# A helical minibinder against a DUF5666 domain

The binder covered a patch of strands and loops on a DUF5666 domain-containing protein from Ectothiorhodospiraceae. This surface combined methionine, valine and tyrosine side chains with several acidic residues.

Target sequence: MRGTVTLFNSEDGVAAVETEHGEFTVLGIMDDDAVAVGDIITGDLESLDYQVMNNETRGVSLSVYVEDTELPLEEAEQKLQ

Starting binder, 94 residues: SKKELRREQGGILRKLIREIRKENKKEFKKKLRKVAFSDDYGSTIEEKGEVIAKWLMNKNPEAIAEASKQIPEELVKDEFKRFAEDSLRVLLAQ

This is the structural model for those sequences.
């Protein structure tokens, strides 16, 4: 599954990814400097817990923790505050 | 609720882990590679993960002690172990 990083809080290391389904996944980014807004992420964006995903824009693997899945934009925005 | 508390505790621990790793970035990468590619630390992700988790926790024992005041010690150790195992999987997948 493919998604686009829409929001990123670099201080807390948390990103919101908009999926192909128009819903939002909230990720804890466990690697330094691994994402930026606009990056394309592939992986299991609809399952929780620790996962290995790919940042296709940067050509690297990502260590992430999936905090929430299938959120509307408003809830994703609140979690990235 | 207790469910919301446990979720919040997990998030706190993962933020702490990211901070410790960031402060020790070069040493962590070196240790992770040494453990991942050596049989001296066991042969399984679980065995190697425990070595890395203990190493990370020892990098800031004051922060671990502070977290343990509000979060059960078994949950603290488990979260560090899970992060360590995931880090090994990422490295070995490259």
């Amino acid at each position: 599954m493919r998604g686009t990083v829409t929001l990123f809080n670099s201080e807390d290391g948390v990103a919101a990814v908009e999926t192909e389904h128009g819903e939002f996944t909230v990720l804890g980014i466990m690697d330094d400097d691994a994402v930026a807004v606009g990056d394309i992420i592939t992986g299991d964006l609809e399952s929780l817990d620790y996962q290995v995903m790919n940042n296709e824009t940067r050509g690297v693997s990502l260590s992430v923790y999936v905090e929430d899945t299938e959120l509307p934009l408003e809830e994703a925005e609140q979690k990235l505050q | 609720s207790k469910k919301e508390l446990r979720r919040e505790q997990g998030g706190i621990l993962r933020k702490l882990i990211r901070e410790i790793r960031k402060e020790n970035k070069k040493e962590f990468k070196k240790k992770l590679r040494k453990v991942a590619f050596s049989d001296d630390y066991g042969s399984t992700i679980e065995e190697k993960g425990e070595v890395i988790a203990k190493w990370l926790m020892n990098k800031n024992p004051e922060a671990i002690a502070e977290a343990s005041k509000q979060i059960p010690e078994e949950l603290v150790k488990d979260e560090f172990k899970r992060f360590a195992e995931d880090s090994l999987r990422v490295l070995l997948a490259q």

The binder's helix 1 offered basic side chains to the target's Asp12, Asp31, Asp32, Glu67 and Asp68, while helix 4 lay across its Met30, Tyr50 and Val52. All structures and effects described here came from computational predictions assessed at the interface, and none was measured. Each mutant was made from, and compared with, the best design so far, called the working design.

## 1. Arg82Phe

Arg82, on binder helix 4, formed a salt bridge with the target's Asp49 and rested against Tyr50. Phenylalanine left predicted affinity about the same and was not kept. The ring preserved the Tyr50 contact without the salt bridge, suggesting that charge was dispensable here.

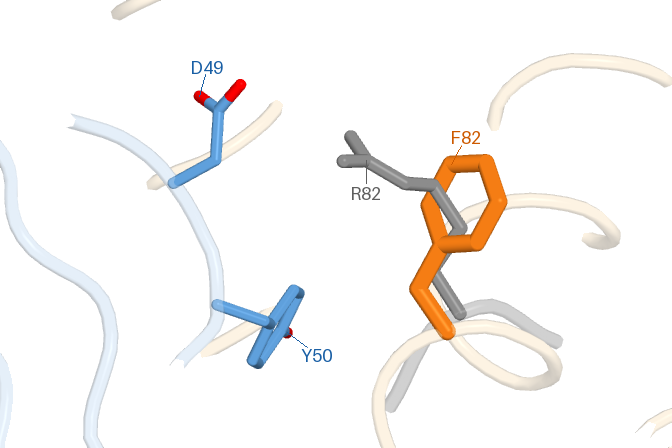
Arg82Phe is shown with the old side chain in gray, the new one in orange, and target residues Asp49 and Tyr50 in blue. In every panel, a dashed line is a polar contact in that particular model; the text goes by what most predictions agree on, which may be fewer bonds.

## 2. Arg21Ile

On binder helix 1, Arg21 paired with the target's Asp31 and Asp32 and hydrogen-bonded to the Met30 backbone. Isoleucine was predicted to weaken binding. The mutant could not be placed reliably, but a short hydrocarbon would be unable to supply those polar interactions.

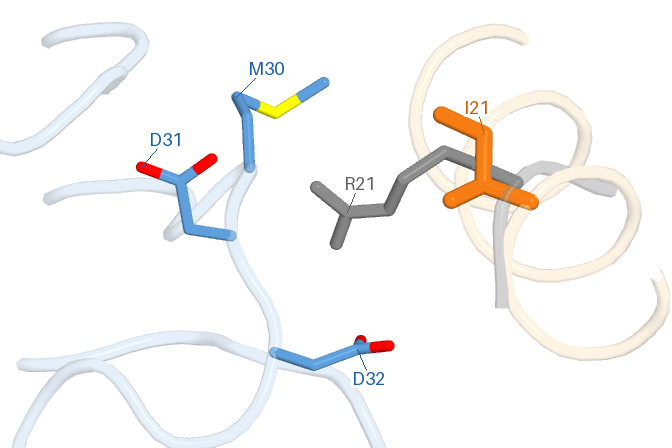
Arg21Ile is laid onto the earlier design's pose, near target Met30, Asp31 and Asp32.

## 3. Arg14Lys

The binder's Arg14 lay against target Tyr50 and Tyr65 and formed a salt bridge with Glu67. Predicted affinity decreased with lysine. No dependable arrangement emerged, though the result suggested that positive charge alone was insufficient beside these aromatic rings.

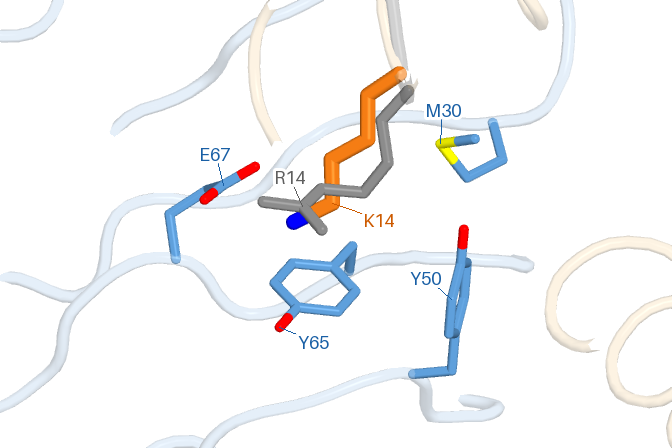
Arg14Lys is superimposed on the earlier pose, with target Met30, Tyr50, Tyr65 and Glu67.

## 4. Arg82Lys

Lysine replaced the binder arginine that touched target Asp49 and Tyr50. The result was a predicted loss, and the new contacts were uncertain. Since phenylalanine had been tolerated, Tyr50 may have preferred a flat neighbor, which both an aromatic ring and arginine's guanidinium group provide.

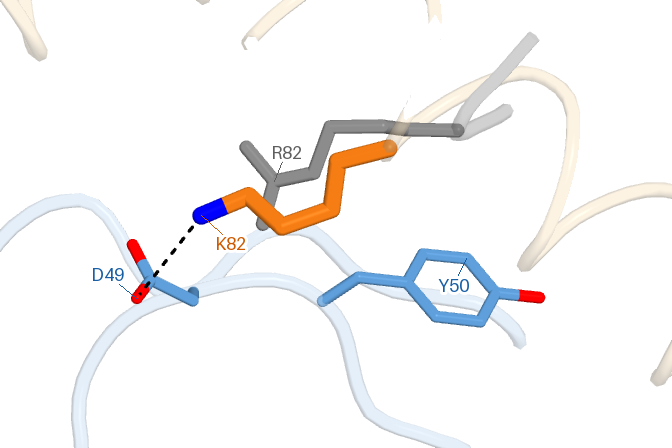
Arg82Lys appears beside target Asp49 and Tyr50.

## 5. Phe83Ile

Phe83, on binder helix 4, sat against the target's Met30 and Tyr50. Isoleucine lowered predicted affinity. The binding geometry remained unresolved; possibly a shorter side chain, branched close to the backbone, could not span the same surface.

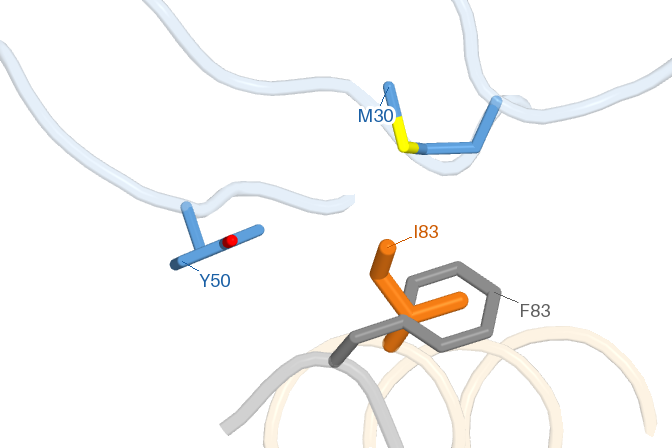
Phe83Ile is shown with target Met30 and Tyr50.

## 6. Arg18Ser/Asp86Gly

The binder's Arg18 hydrogen-bonded to the backbone of target Asp12 and touched Met30, while its Asp86 met target Tyr50 and hydrogen-bonded to Ser63. Together, the replacements were predicted to weaken binding. No trustworthy pose resulted. Lost reach, or glycine's tendency to loosen a helix, could have contributed, but the effects could not be separated.

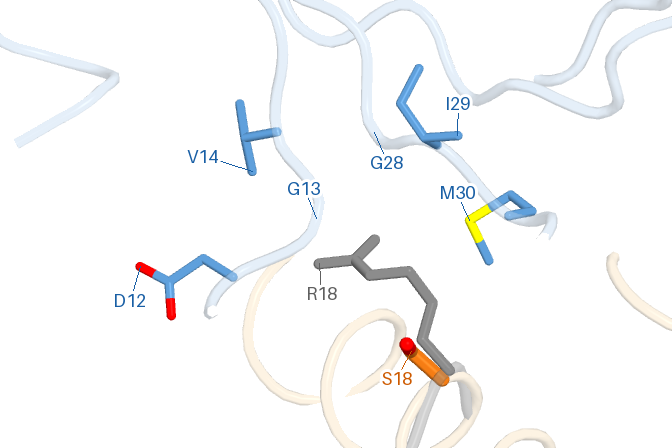
Arg18Ser is laid onto the earlier pose, near target residues including Asp12 and Met30.

## 7. Phe83Val

Valine took the place of the binder ring that contacted target Met30 and Tyr50. Predicted affinity fell, and the complex could not be modelled with confidence. Like isoleucine, valine is short and branches at its beta carbon, so it may have shared the same difficulty.

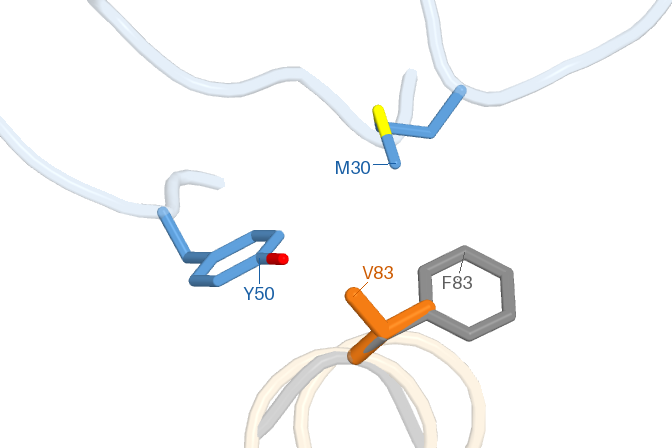
Phe83Val is overlaid on the earlier pose beside target Met30 and Tyr50.

## 8. Asp86Phe

The binder's Asp86 touched target Tyr50 and made a hydrogen bond with Ser63. Phenylalanine brought a large predicted gain, and this mutant replaced the start as the working design. The ring spread across Tyr50, Gln51, Val52 and Ser63. Covering this strand surface was probably worth more than the hydrogen bond, and removing a negative charge near an acidic target may also have helped.

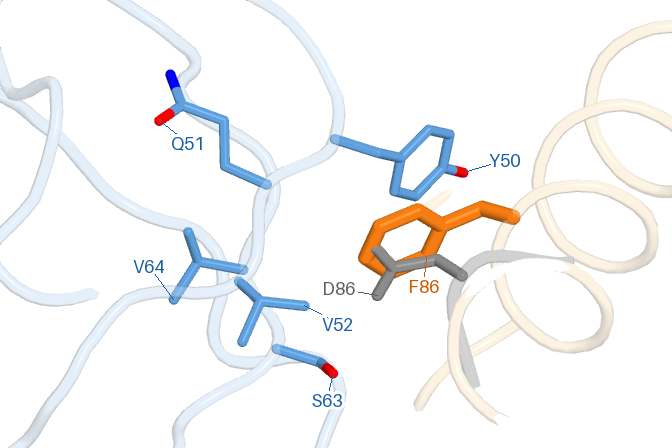
Asp86Phe is shown with target Tyr50, Gln51, Val52, Ser63 and Val64.

## 9. Ser68Lys

Ser68, on binder helix 3, had no consistent contact with the target. Predicted binding was essentially unchanged by lysine, and serine stayed. The new side chain also found no partner, probably because it lay too far from the interface.

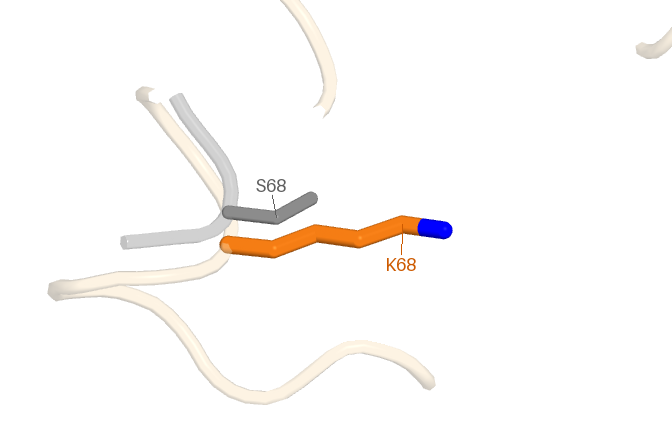
Ser68Lys is shown with no target residue near enough to draw.

## 10. Lys22Asn

Lys22, on binder helix 1, only grazed the target's Asp32. Asparagine produced a predicted loss. It settled against Asp32, while the binder's Lys25 lost its contact there. Removing a positive charge may have reduced attraction to this acidic loop, which can act without close contact.

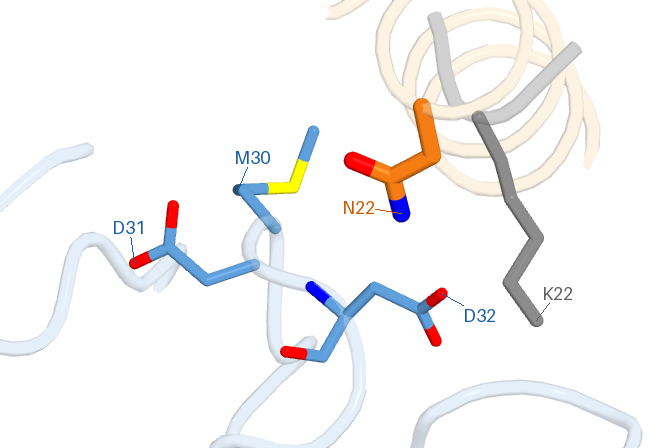
Lys22Asn appears near target Met30, Asp31 and Asp32.

## 11. Lys15Glu

The binder's Lys15 lay against target Asp12 and formed a salt bridge with it. Reversing the charge was predicted to weaken binding greatly. Glutamate put its carboxylate close to that of Asp12, most likely turning an attraction into a repulsion.

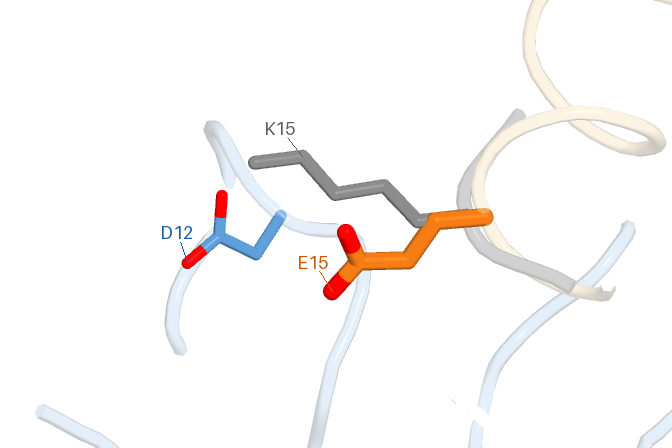
Lys15Glu is shown beside target Asp12.

## 12. Arg18Lys/Phe86Gln

In the working design, Arg18 hydrogen-bonded to the target's Asp12 backbone and lay along Gly28, Ile29 and Met30. The binder's Phe86 covered target Tyr50, Gln51, Val52 and Ser63. With both replaced, predicted affinity decreased sharply.

Lysine bonded to the Asp12 and Ile29 backbones, and glutamine to Ser63 and the Gln51 backbone. However, position 86 no longer touched Val52, and binder Arg14 lost its salt bridge. The new hydrogen bonds apparently did not repay these losses, although neither replacement could be blamed alone.

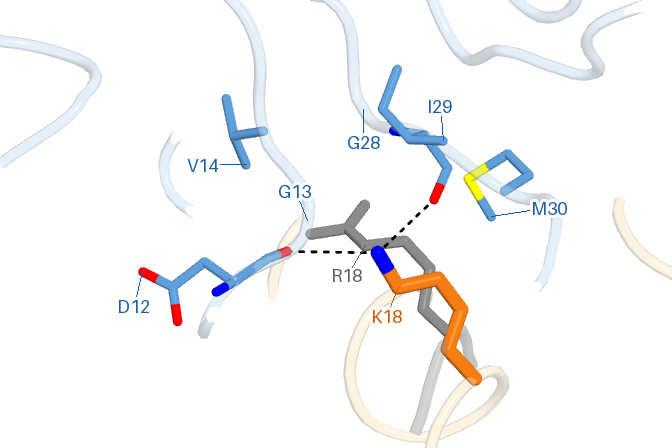
Arg18Lys is shown with target residues including Asp12, Gly28, Ile29 and Met30.

## 13. Arg14Ile

The binder's Arg14 now touched target Tyr65 and paired with Glu67. A large predicted loss followed its replacement by isoleucine. The new side chain reached Met30, Tyr50 and Tyr65, but its compact, branched shape seemingly fitted too poorly to offset the missing salt bridge.

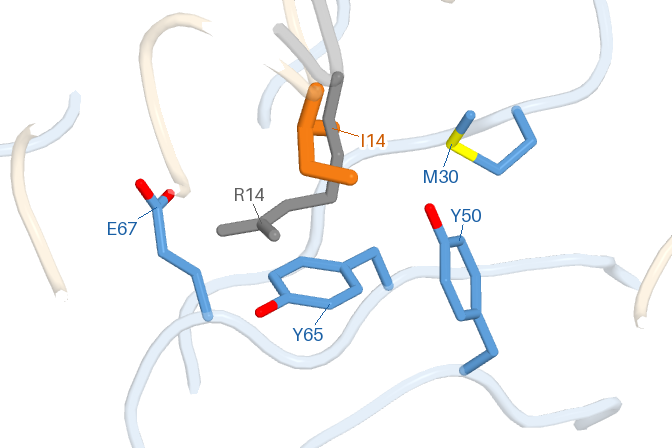
Arg14Ile appears among target Met30, Tyr50, Tyr65 and Glu67.

## 14. Phe86Ser

Serine replaced the binder ring spanning target Tyr50, Gln51, Val52 and Ser63. Predicted affinity dropped steeply. Serine touched Tyr50 and hydrogen-bonded to Ser63, much as aspartate had, but left Gln51 and Val52. This supported the inference that broad coverage mattered most here.

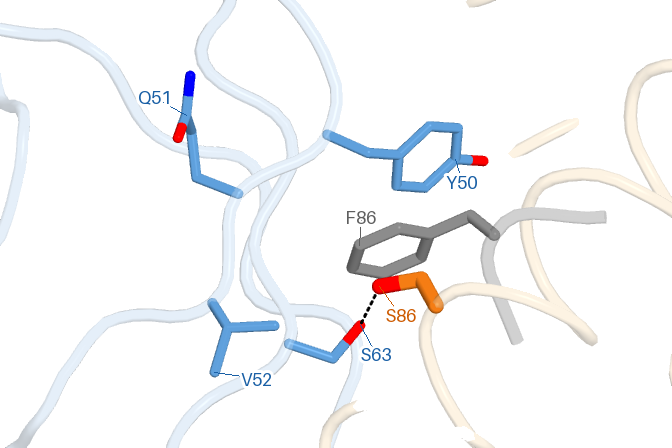
Phe86Ser is shown with target Tyr50, Gln51, Val52 and Ser63.

## 15. Ile17Glu

Ile17, on binder helix 1, made glancing contact with target Met30 and Tyr50. Glutamate was predicted to weaken binding. It found no steady partner, and the binder's Arg18 lost contact with Met30. An unpaired charge beside a nonpolar patch was a plausible cause.

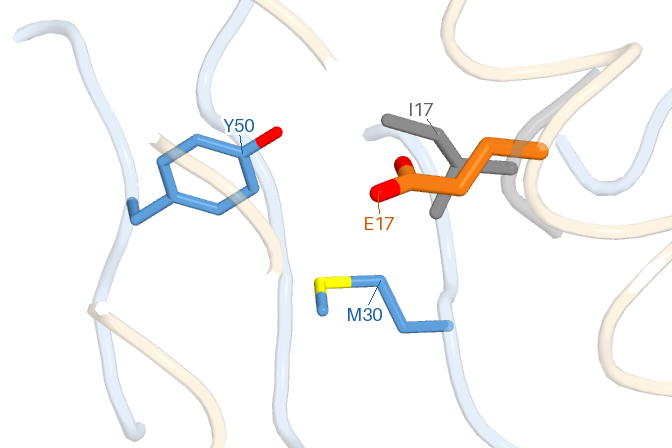
Ile17Glu appears near target Met30 and Tyr50.

## 16. Val90Leu

Val90, on binder helix 4, rested against the target's Val52. Leucine gave a predicted loss. It touched the same residue, so the contacts did not explain the difference.

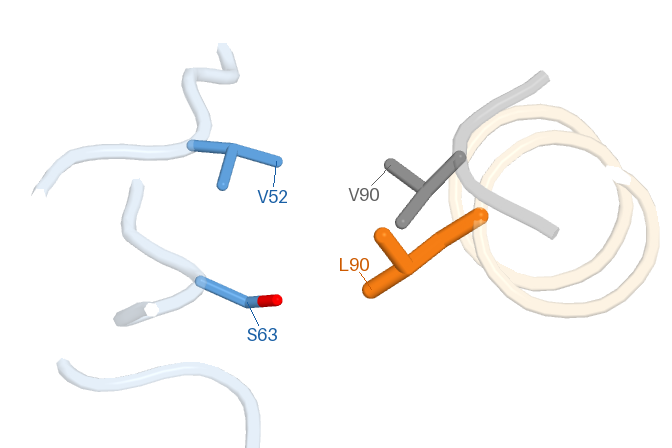
Val90Leu is shown with target Val52 and Ser63.

## 17. Arg14Phe

Phenylalanine replaced the binder arginine that met target Tyr65 and Glu67. Predicted affinity increased, and the replacement joined Phe86 in the working design. The ring contacted Met30, Tyr50 and Tyr65, as isoleucine had, and also reached Gly28 and Ile29. Binder Arg18 traded its bond to the target's Asp12 backbone for bonds to the Ile29 and Met30 backbones and a salt bridge with Asp32. Since arginine and phenylalanine both outperformed lysine and isoleucine, this site probably favored a broad, flat group.

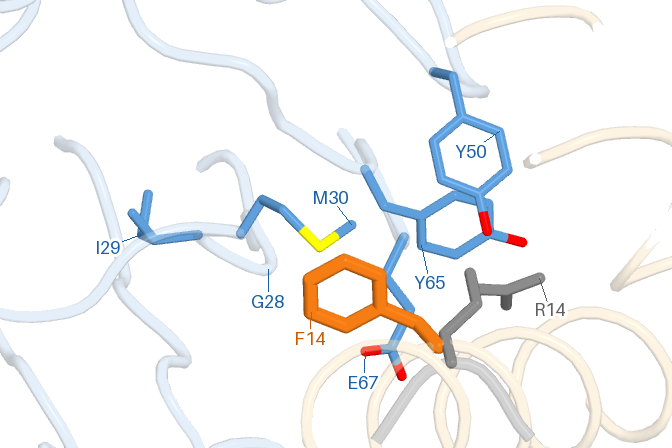
Arg14Phe is shown with target Gly28, Ile29, Met30, Tyr50, Tyr65 and Glu67.

## 18. Glu19Tyr/Phe83Gln

The binder's Glu19 had no lasting target contact, whereas its Phe83 leaned on target Met30 and Tyr50. The pair of replacements was predicted to strengthen binding, and both were kept.

Tyr19 likewise lacked a steady partner. Gln83 retained the ring's contacts and added a hydrogen bond to Tyr50, perhaps because it had reach and polarity that isoleucine and valine lacked. Elsewhere, binder Arg7 gained target Leu48, binder Phe14 left Tyr50, and binder Arg18 moved its backbone bonds to target Ser10 and Glu11. Removing Glu19 also made the binder more positive, so neither replacement could take sole credit.

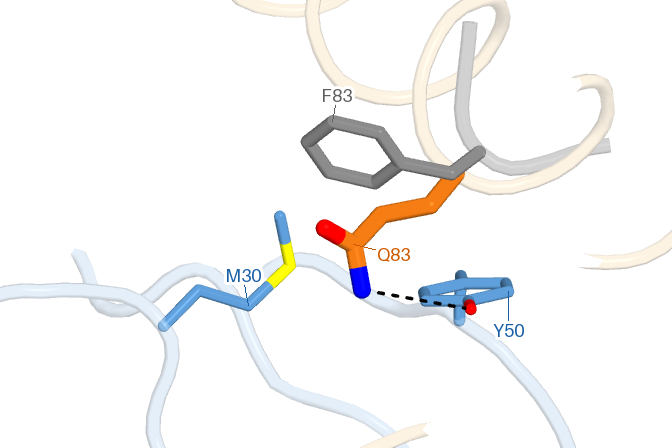
Phe83Gln appears beside target Met30 and Tyr50.

## The final design and the target's preferences

The best design carried Arg14Phe/Glu19Tyr/Phe83Gln/Asp86Phe. It showed a large predicted gain over the start, with a confidently modelled interface.

Final sequence: SKKELRREQGGILFKLIRYIRKENKKEFKKKLRKVAFSDDYGSTIEEKGEVIAKWLMNKNPEAIAEASKQIPEELVKDEFKRQAEFSLRVLLAQ

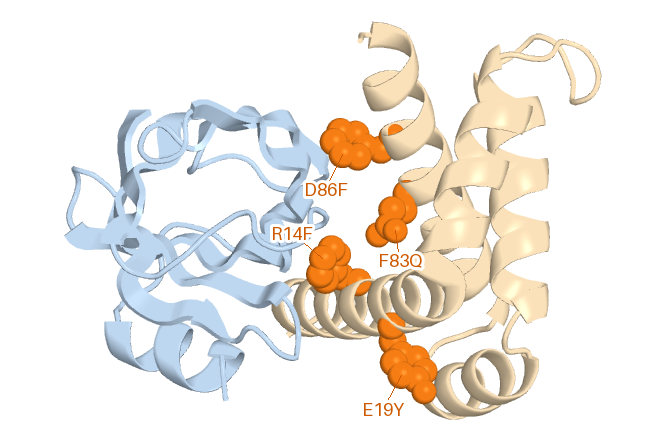
The final complex is shown with the target in pale blue, the binder in pale orange, and side chains that differ from the start as orange spheres.

The predictions favored aromatic rings at binder positions 14 and 86, the first over target Gly28 to Met30 and Tyr65, the second over Tyr50 to Val52 and Ser63. Beside target Tyr50, binder position 82 suited a flat group, and position 83 accepted phenylalanine or, alongside Tyr19, glutamine.

Around this center, they favored keeping the basic residues of binder helix 1: Lys15 for target Asp12, Arg21 and Lys22 near the Asp32 loop, and probably Arg18 for backbone hydrogen bonds, although it was never replaced alone. They disfavored glutamate at binder positions 15 and 17, beta-branched side chains at 14, 21 and 83, lysine at 14 and 82, small polar residues at 86, and leucine at 90.